The target is an anti-sigma factor antagonist from Chlorobiaceae.

Target sequence: MIFHLDTSTGQSVGIVTLKNRIDASNSSELQKVFTQWLQQASVFIFDCKELDFIDSSGLGAIVSCLRKALEQHGDLKLAALGPKVSMIFELTKAKQLFSIFSDATEALQSFSTVGTK

Starting nanobody, numbered sequentially along the chain: QVQLQESGGGLVQAGGSLRLSCTTSGFISGVRFSSWFRQAPGEEREFVGAINVFGTSTDYADSVKGRFTISRDNAKNTFYLQMNSLKTEDTAVYYCAKILQGPLYGRPELYDYWGQGTQVTVSS

The two are predicted to dock like this:
Amino acid sequence: MIFHLDTSTGQSVGIVTLKNRIDASNSSELQKVFTQWLQQASVFIFDCKELDFIDSSGLGAIVSCLRKALEQHGDLKLAALGPKVSMIFELTKAKQLFSIFSDATEALQSFSTVGTK
Amino acid sequence: QVQLQESGGGLVQAGGSLRLSCTTSGFISGVRFSSWFRQAPGEEREFVGAINVFGTSTDYADSVKGRFTISRDNAKNTFYLQMNSLKTEDTAVYYCAKILQGPLYGRPELYDYWGQGTQVTVSS
């Protein structure tokens, strides 16, 4: 997984690229590194374009990341869910909890609704 | 199609208590905060308080801190505003609302879902 800050909207947005799998083997590491990233941004996009698989442990980790972001008055949005991952989100009803966008650019633009030019 | 409906408003003496309810008639995807606003005659809507989608954190306007508490009952698609130690300046129409983003939940113009309002009148 790769992290970078985007400042193009006038606020710092943490962009996290998830790759390959998020499951029981690495879900705790995601949560641990996310608390470090929360020191740099409060709003996040998880770009799932290269995410091929997720299980219940991985999903729980992403939910925990959303909770932590909201506790700091931030947010966490998802982008580019592949077919397999999207089906898991649908079957578990996790789509009901997340704002999901077709790509990271669309998700990023959703944070620019503040009335500044 | 989805509607928010407030209930529980009315007349109460200063120092008294009142509980407002807000019921959602369906499901809203991506809710981040459920919030209460209020509006007195001739004033703009002001933020009263909010609870996050997990129920794990709340925030309140300084004018109501320690007196008002927000809670929820997901089984009933309902969240509440418990108002204690009411003052005459609490007299207003109270609105419930839901926002689909985490930041700036104190800004009423960013809310997509609103109830119709319920009157709370606090007499001295």

All structures and binding outcomes here are computed predictions, and none has been measured.

## Candidate 1: F27T

The CDR1 edit F27T is expected to leave affinity about the same. The binder's Phe27 rests against target Gln96, and the smaller threonine keeps that contact, so the aromatic ring appears dispensable. The starting design remains the parent, the best design so far and the one that receives the next edit.

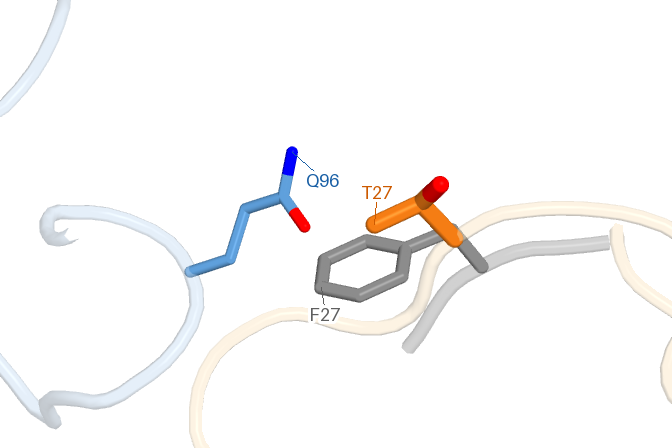
F27T beside target Gln96, with the old side chain in gray, the new one in orange and target residues in blue. These views use one predicted model apiece and draw its polar contacts as dashes; the text follows the consensus of the predictions, so the two can differ.

## Candidate 2: L110Q

With L110Q in CDR3, the predicted stability of the complex hardly changes. Neither leucine nor the more polar glutamine makes lasting contact with the target, which probably explains the indifference. The parent stays.

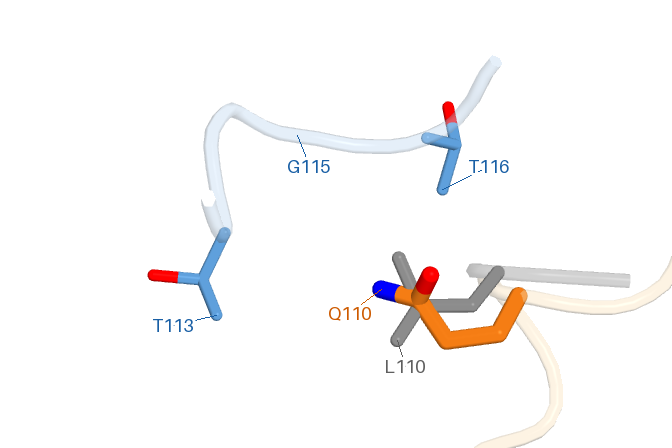
L110Q with target Thr113, Gly115 and Thr116.

## Candidate 3: R32Q

R32Q, in CDR1, is predicted to destabilize the complex severely. The binder's Arg32 lies against target Leu66, Leu70 and Asp75, forms a salt bridge with Asp75, and hydrogen bonds to the backbone of Leu76 and Leu97. With glutamine, no reliable binding arrangement emerges. Glutamine can donate hydrogen bonds, but it is shorter and neutral, so reach and charge may both matter. The edit is dropped.

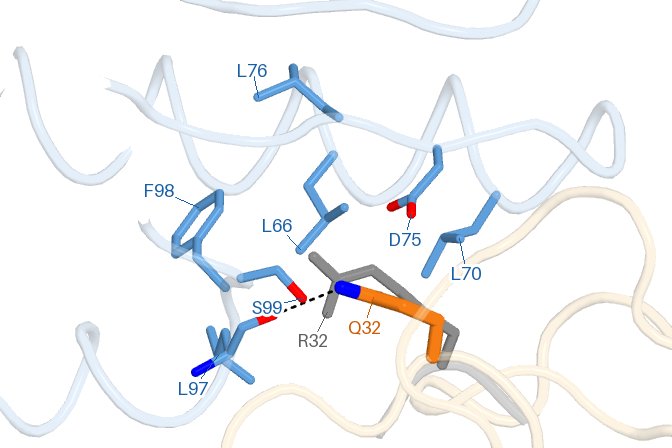
R32Q among target residues including Leu66, Leu70, Asp75 and Leu97.

## Candidate 4: F54H

The candidate carrying F54H in CDR2 is expected to be a far weaker binder. The parent's Phe54 sits on a largely hydrophobic, helical patch formed by target Val63, Leu66, Arg67, Leu70 and Leu97. The histidine variant cannot be placed with confidence and is discarded. A smaller, more polar ring is probably a poor partner for these aliphatic side chains.

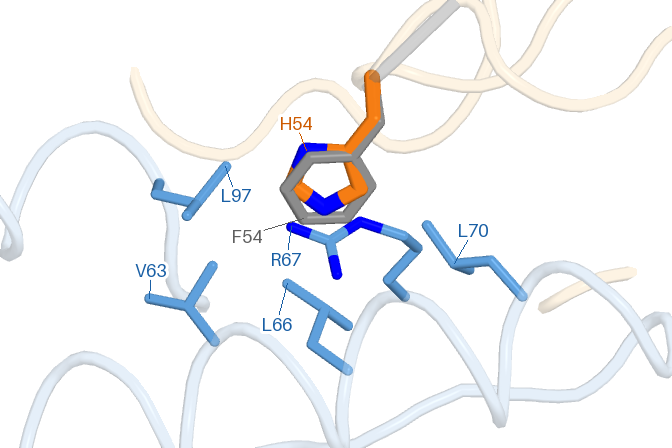
F54H laid onto the parent's pose, with target Val63, Leu66, Arg67, Leu70 and Leu97.

## Candidate 5: F27K

Little change in affinity is expected from F27K. The binder's contact with target Gln96 goes, and the new lysine lies near the similarly charged target Lys93. That even this is tolerated suggests that binder position 27 contributes little. The parent keeps phenylalanine.

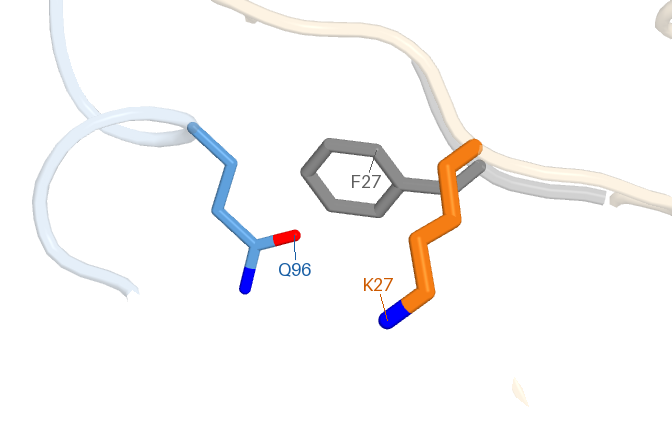
F27K with target Gln96.

## Candidate 6: G30W, N52F, F54V and L104Y

Together, G30W in CDR1, N52F and F54V in CDR2, and L104Y in CDR3 are expected to reduce affinity sharply. In the parent, Gly30 shares a backbone hydrogen bond with target Gln96, Asn52 grazes target Leu70, Phe54 covers the hydrophobic patch, and Leu104 meets target Val114.

The candidate has no dependable pose and is set aside. Valine may cover the patch poorly, and the new aromatic rings may crowd the interface, but the effects cannot be separated here.

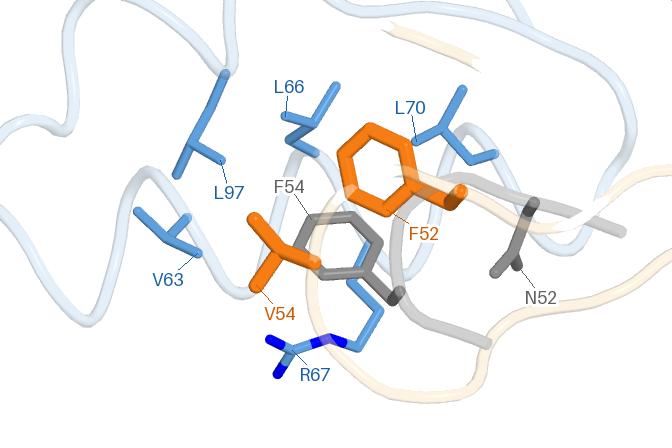
F54V and N52F with target Val63, Leu66, Arg67, Leu70 and Leu97.

## Candidate 7: V53G

V53G in CDR2 is predicted to destabilize the complex. The binder's Val53 only brushes target Leu70 and Leu97, and glycine retains just the light touch on Leu70. Farther away, binder Leu104 loses its contact with target Val114. Branched valine restricts the backbone much more than glycine, so it may help hold the loop that presents Phe54. Valine stays.

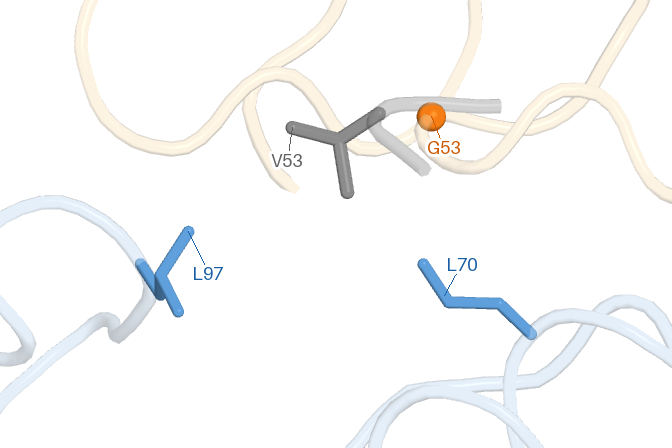
V53G with target Leu70 and Leu97.

## Candidate 8: F54R

A much weaker binder is expected from F54R. The packing of binder Phe54 on the patch around target Leu66 and Leu70 gives way to an uncertain pose. Arginine is large, but it would bring a charge onto a nonpolar surface, next to target Arg67. Taken with histidine, it suggests that the site needs hydrophobic bulk. The parent is unchanged.

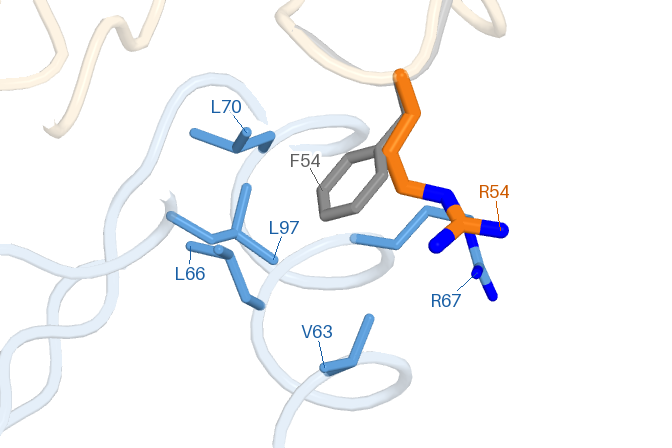
F54R laid onto the parent's pose, with target Val63, Leu66, Arg67, Leu70 and Leu97.

## Candidate 9: F33Y, T56S, Q101D and P103A

Combining F33Y in CDR1, T56S in CDR2, and Q101D and P103A in CDR3 is expected to reduce affinity. Binder Tyr33 hydrogen bonds to the backbone of target Leu70, a residue that phenylalanine only grazes. Ser56 trades packing against target Arg67 for a hydrogen bond to Glu71. Asp101 forms a salt bridge with target Lys77, but puts negative charge near target Asp75, which glutamine touches lightly. Ala103 gives up proline's packing against target Val43 and Gly74, and merely skims His73 and Gly74.

The new polar contacts apparently fail to offset the costs, though no single edit can be blamed. None is carried forward.

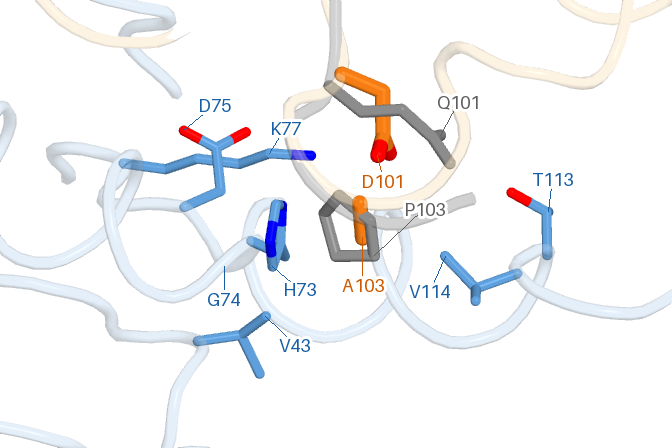
P103A and Q101D with target residues including Val43, Gly74, Asp75 and Lys77.

## Candidate 10: G30A

G30A in CDR1 is expected to enhance affinity. Binder Ala30 preserves glycine's backbone hydrogen bond with target Gln96 and adds packing against Phe98 and Ser99. A methyl group seems small enough to fill spare room without disturbing the backbone pairing, and it may also steady the loop. This candidate becomes the parent.

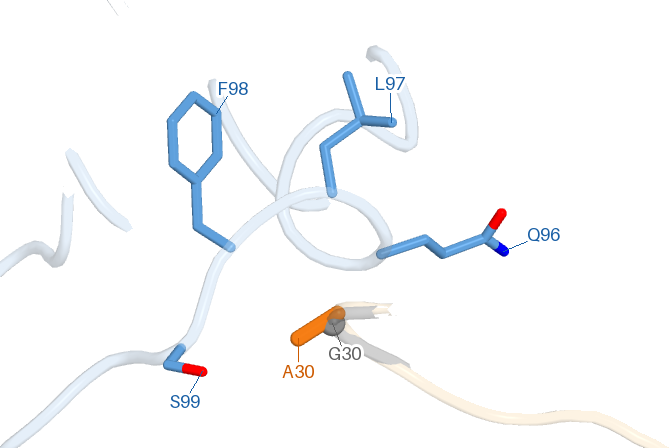
G30A with target Gln96, Leu97, Phe98 and Ser99.

## Candidate 11: T56H

With T56H in CDR2, the nanobody is expected to be a weaker binder. In the current parent, Thr56 leans on target Arg67 and hydrogen bonds to Glu71. Histidine packs against and hydrogen bonds to both, but binder Tyr105 loses its hydrogen bond to target His73. The larger side chain may improve the local fit at the expense of another loop. Threonine is retained.

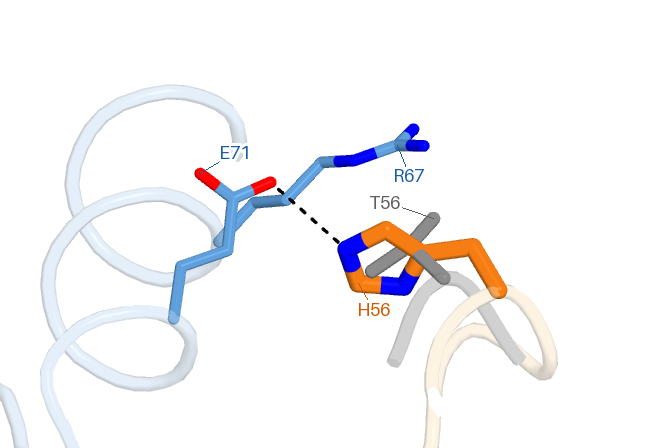
T56H with target Arg67 and Glu71.

## Candidate 12: F33W

The CDR1 edit F33W is predicted to stabilize the complex. Binder Phe33 grazes target Leu70, and tryptophan makes only glancing contact with Leu70 and His73, which hardly explains the result. More changes in CDR3: Arg107 gains a hydrogen bond to the backbone of target Lys117, Leu110 now meets target Val114, and Leu104 loses contact with target Lys117. The larger ring may act indirectly, by adjusting how CDR3 sits. F33W joins G30A in the parent.

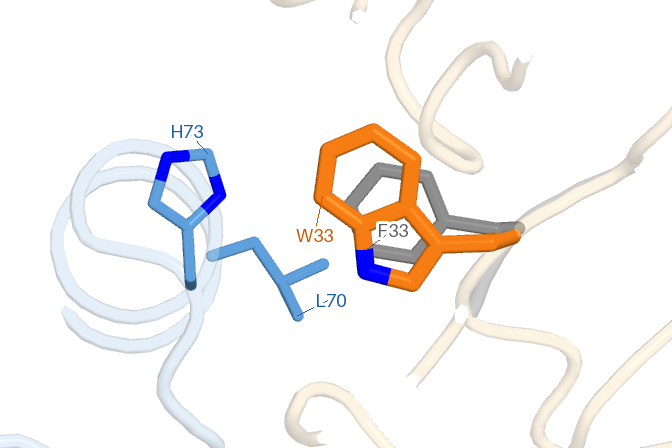
F33W with target Leu70 and His73.

## Candidate 13: R32W

R32W is expected to reduce affinity drastically. The parent's Arg32 still lies along target Leu66 and Leu70, pairs with Asp75 and hydrogen bonds to the Leu97 backbone, whereas the tryptophan variant finds no convincing pose. Neither polar glutamine nor bulky tryptophan substitutes, which points to a need for arginine's long, flexible stem and charged tip. The parent stands.

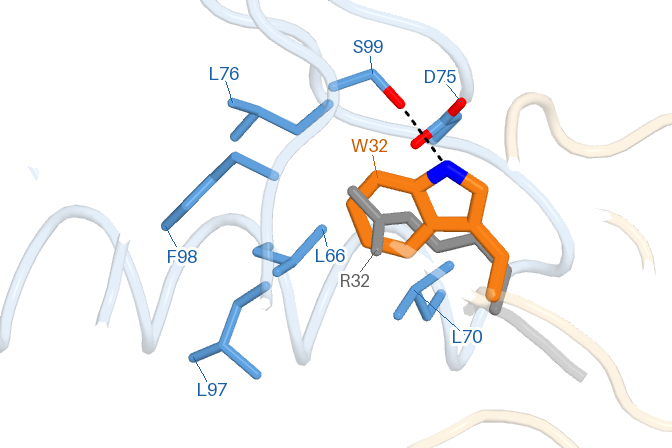
R32W among target residues including Leu66, Leu70, Asp75 and Leu97.

## Candidate 14: P103A

On its own, P103A in CDR3 is predicted to destabilize the complex. Binder Pro103 nestles against target Val43 and Gly74, while alanine only brushes His73. The hydrogen bond from binder Arg107 to the backbone of target Lys117 also disappears. Proline's ring constrains the backbone, so it probably shapes the loop as well as supplying contact. The edit is not kept.

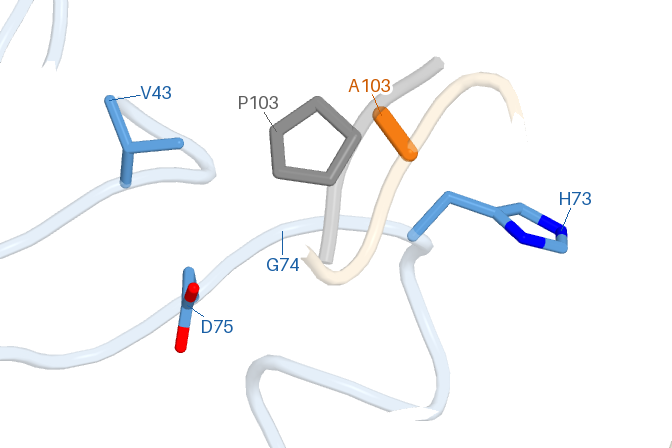
P103A with target Val43, His73, Gly74 and Asp75.

## Candidate 15: N52F

N52F alone, in CDR2, is expected to give a far weaker binder. Phenylalanine presses against target Leu70, which asparagine scarcely reaches, and the whole pose shifts. Binder Ser29 gains contact with target Gln96, but Arg32 loses its packing against target Leu66 and Asp75, and Thr56 loses its hydrogen bond to target Glu71. The added bulk seems to displace more valuable interactions, so the parent keeps asparagine.

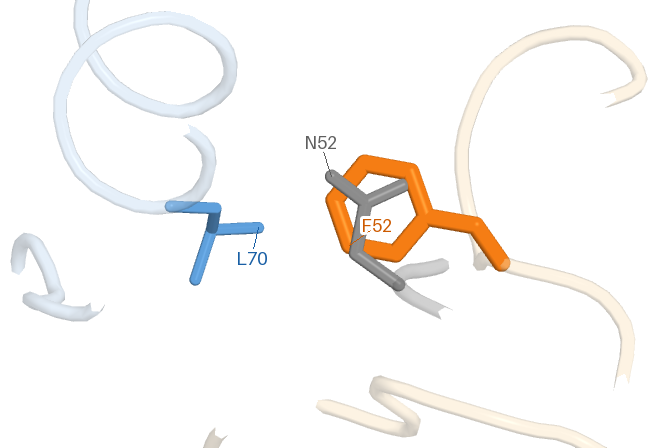
N52F with target Leu70.

## Candidate 16: I99T, L100R, Q101E and E109S

As a group, the CDR3 edits I99T, L100R, Q101E and E109S are expected to enhance affinity. Binder position 99 has no lasting target contact before or after, and Arg100, like leucine, only skims target Asp75 and Ser99. Where Gln101 grazes target Asp75, Glu101 forms a salt bridge with target Lys77 and rests on Val114, although it lies near the like charge of Asp75. Ser109 packs against target Lys117 and hydrogen bonds to its backbone, whereas Glu109 has no steady partner.

Binder Leu110 also gains contact with target Lys117, while Pro103 loses its packing against target Val43 and Gly74. The new contacts at binder positions 101 and 109 are plausible contributors, but no edit is tested alone. All four are carried forward.

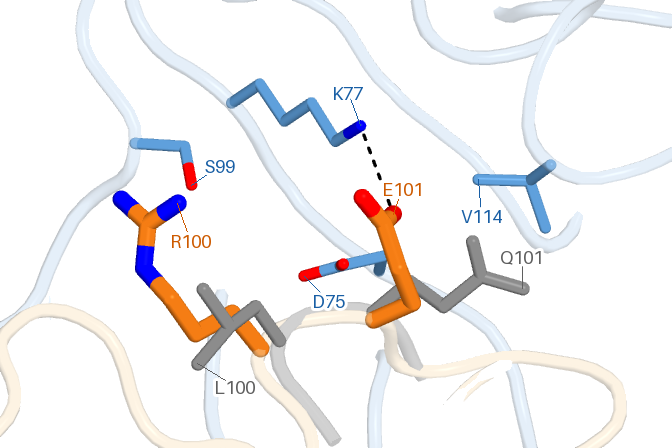
Q101E and L100R with target Asp75, Lys77, Ser99 and Val114.

## The resulting design

Candidate 16 is the best overall, carrying G30A, F33W, I99T, L100R, Q101E and E109S. It is expected to be a far stronger binder than the starting nanobody, and its interface is predicted with confidence.

Final sequence: QVQLQESGGGLVQAGGSLRLSCTTSGFISAVRWSSWFRQAPGEEREFVGAINVFGTSTDYADSVKGRFTISRDNAKNTFYLQMNSLKTEDTAVYYCAKTREGPLYGRPSLYDYWGQGTQVTVSS

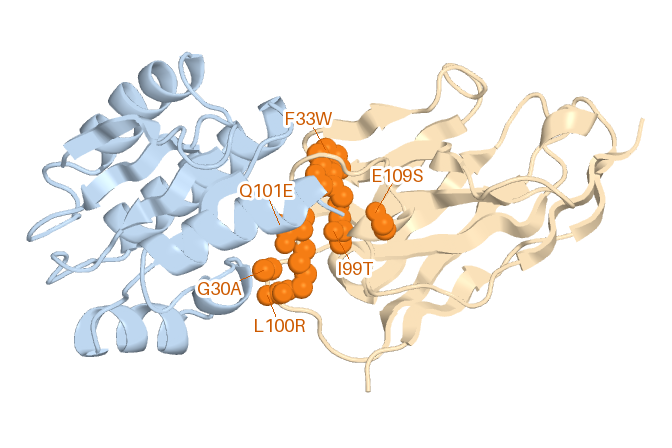
The final complex, with the target in pale blue, the binder in pale orange and side chains that differ from the start as orange spheres.

## What this target wants

The predictions favor a binder anchored by Arg32 and Phe54. Position 32 calls for a long, positive side chain that passes over target Leu66 and Leu70 and pairs with Asp75. Position 54 calls for a large hydrophobic ring on the patch formed by target Val63, Leu66, Arg67 and Leu70.

Around these anchors, they favor a small alanine at binder position 30 that keeps the backbone bond to target Gln96, tryptophan at 33, valine at 53, threonine at 56 and proline at 103. In CDR3, Thr99, Arg100, Glu101 and Ser109 are favored as a set, with the loop reaching target Lys77, Val114 and Lys117. Binder position 27 is tolerant, as is 110 in the starting design, although Leu110 later joins the interface.

The changes to avoid in the binder are removing the charge at 32, placing a polar or charged residue at 54, adding bulk at 52 or 56, and loosening the loops at 53 or 103. A new local contact is no guarantee of higher predicted affinity, especially when it disturbs an anchor.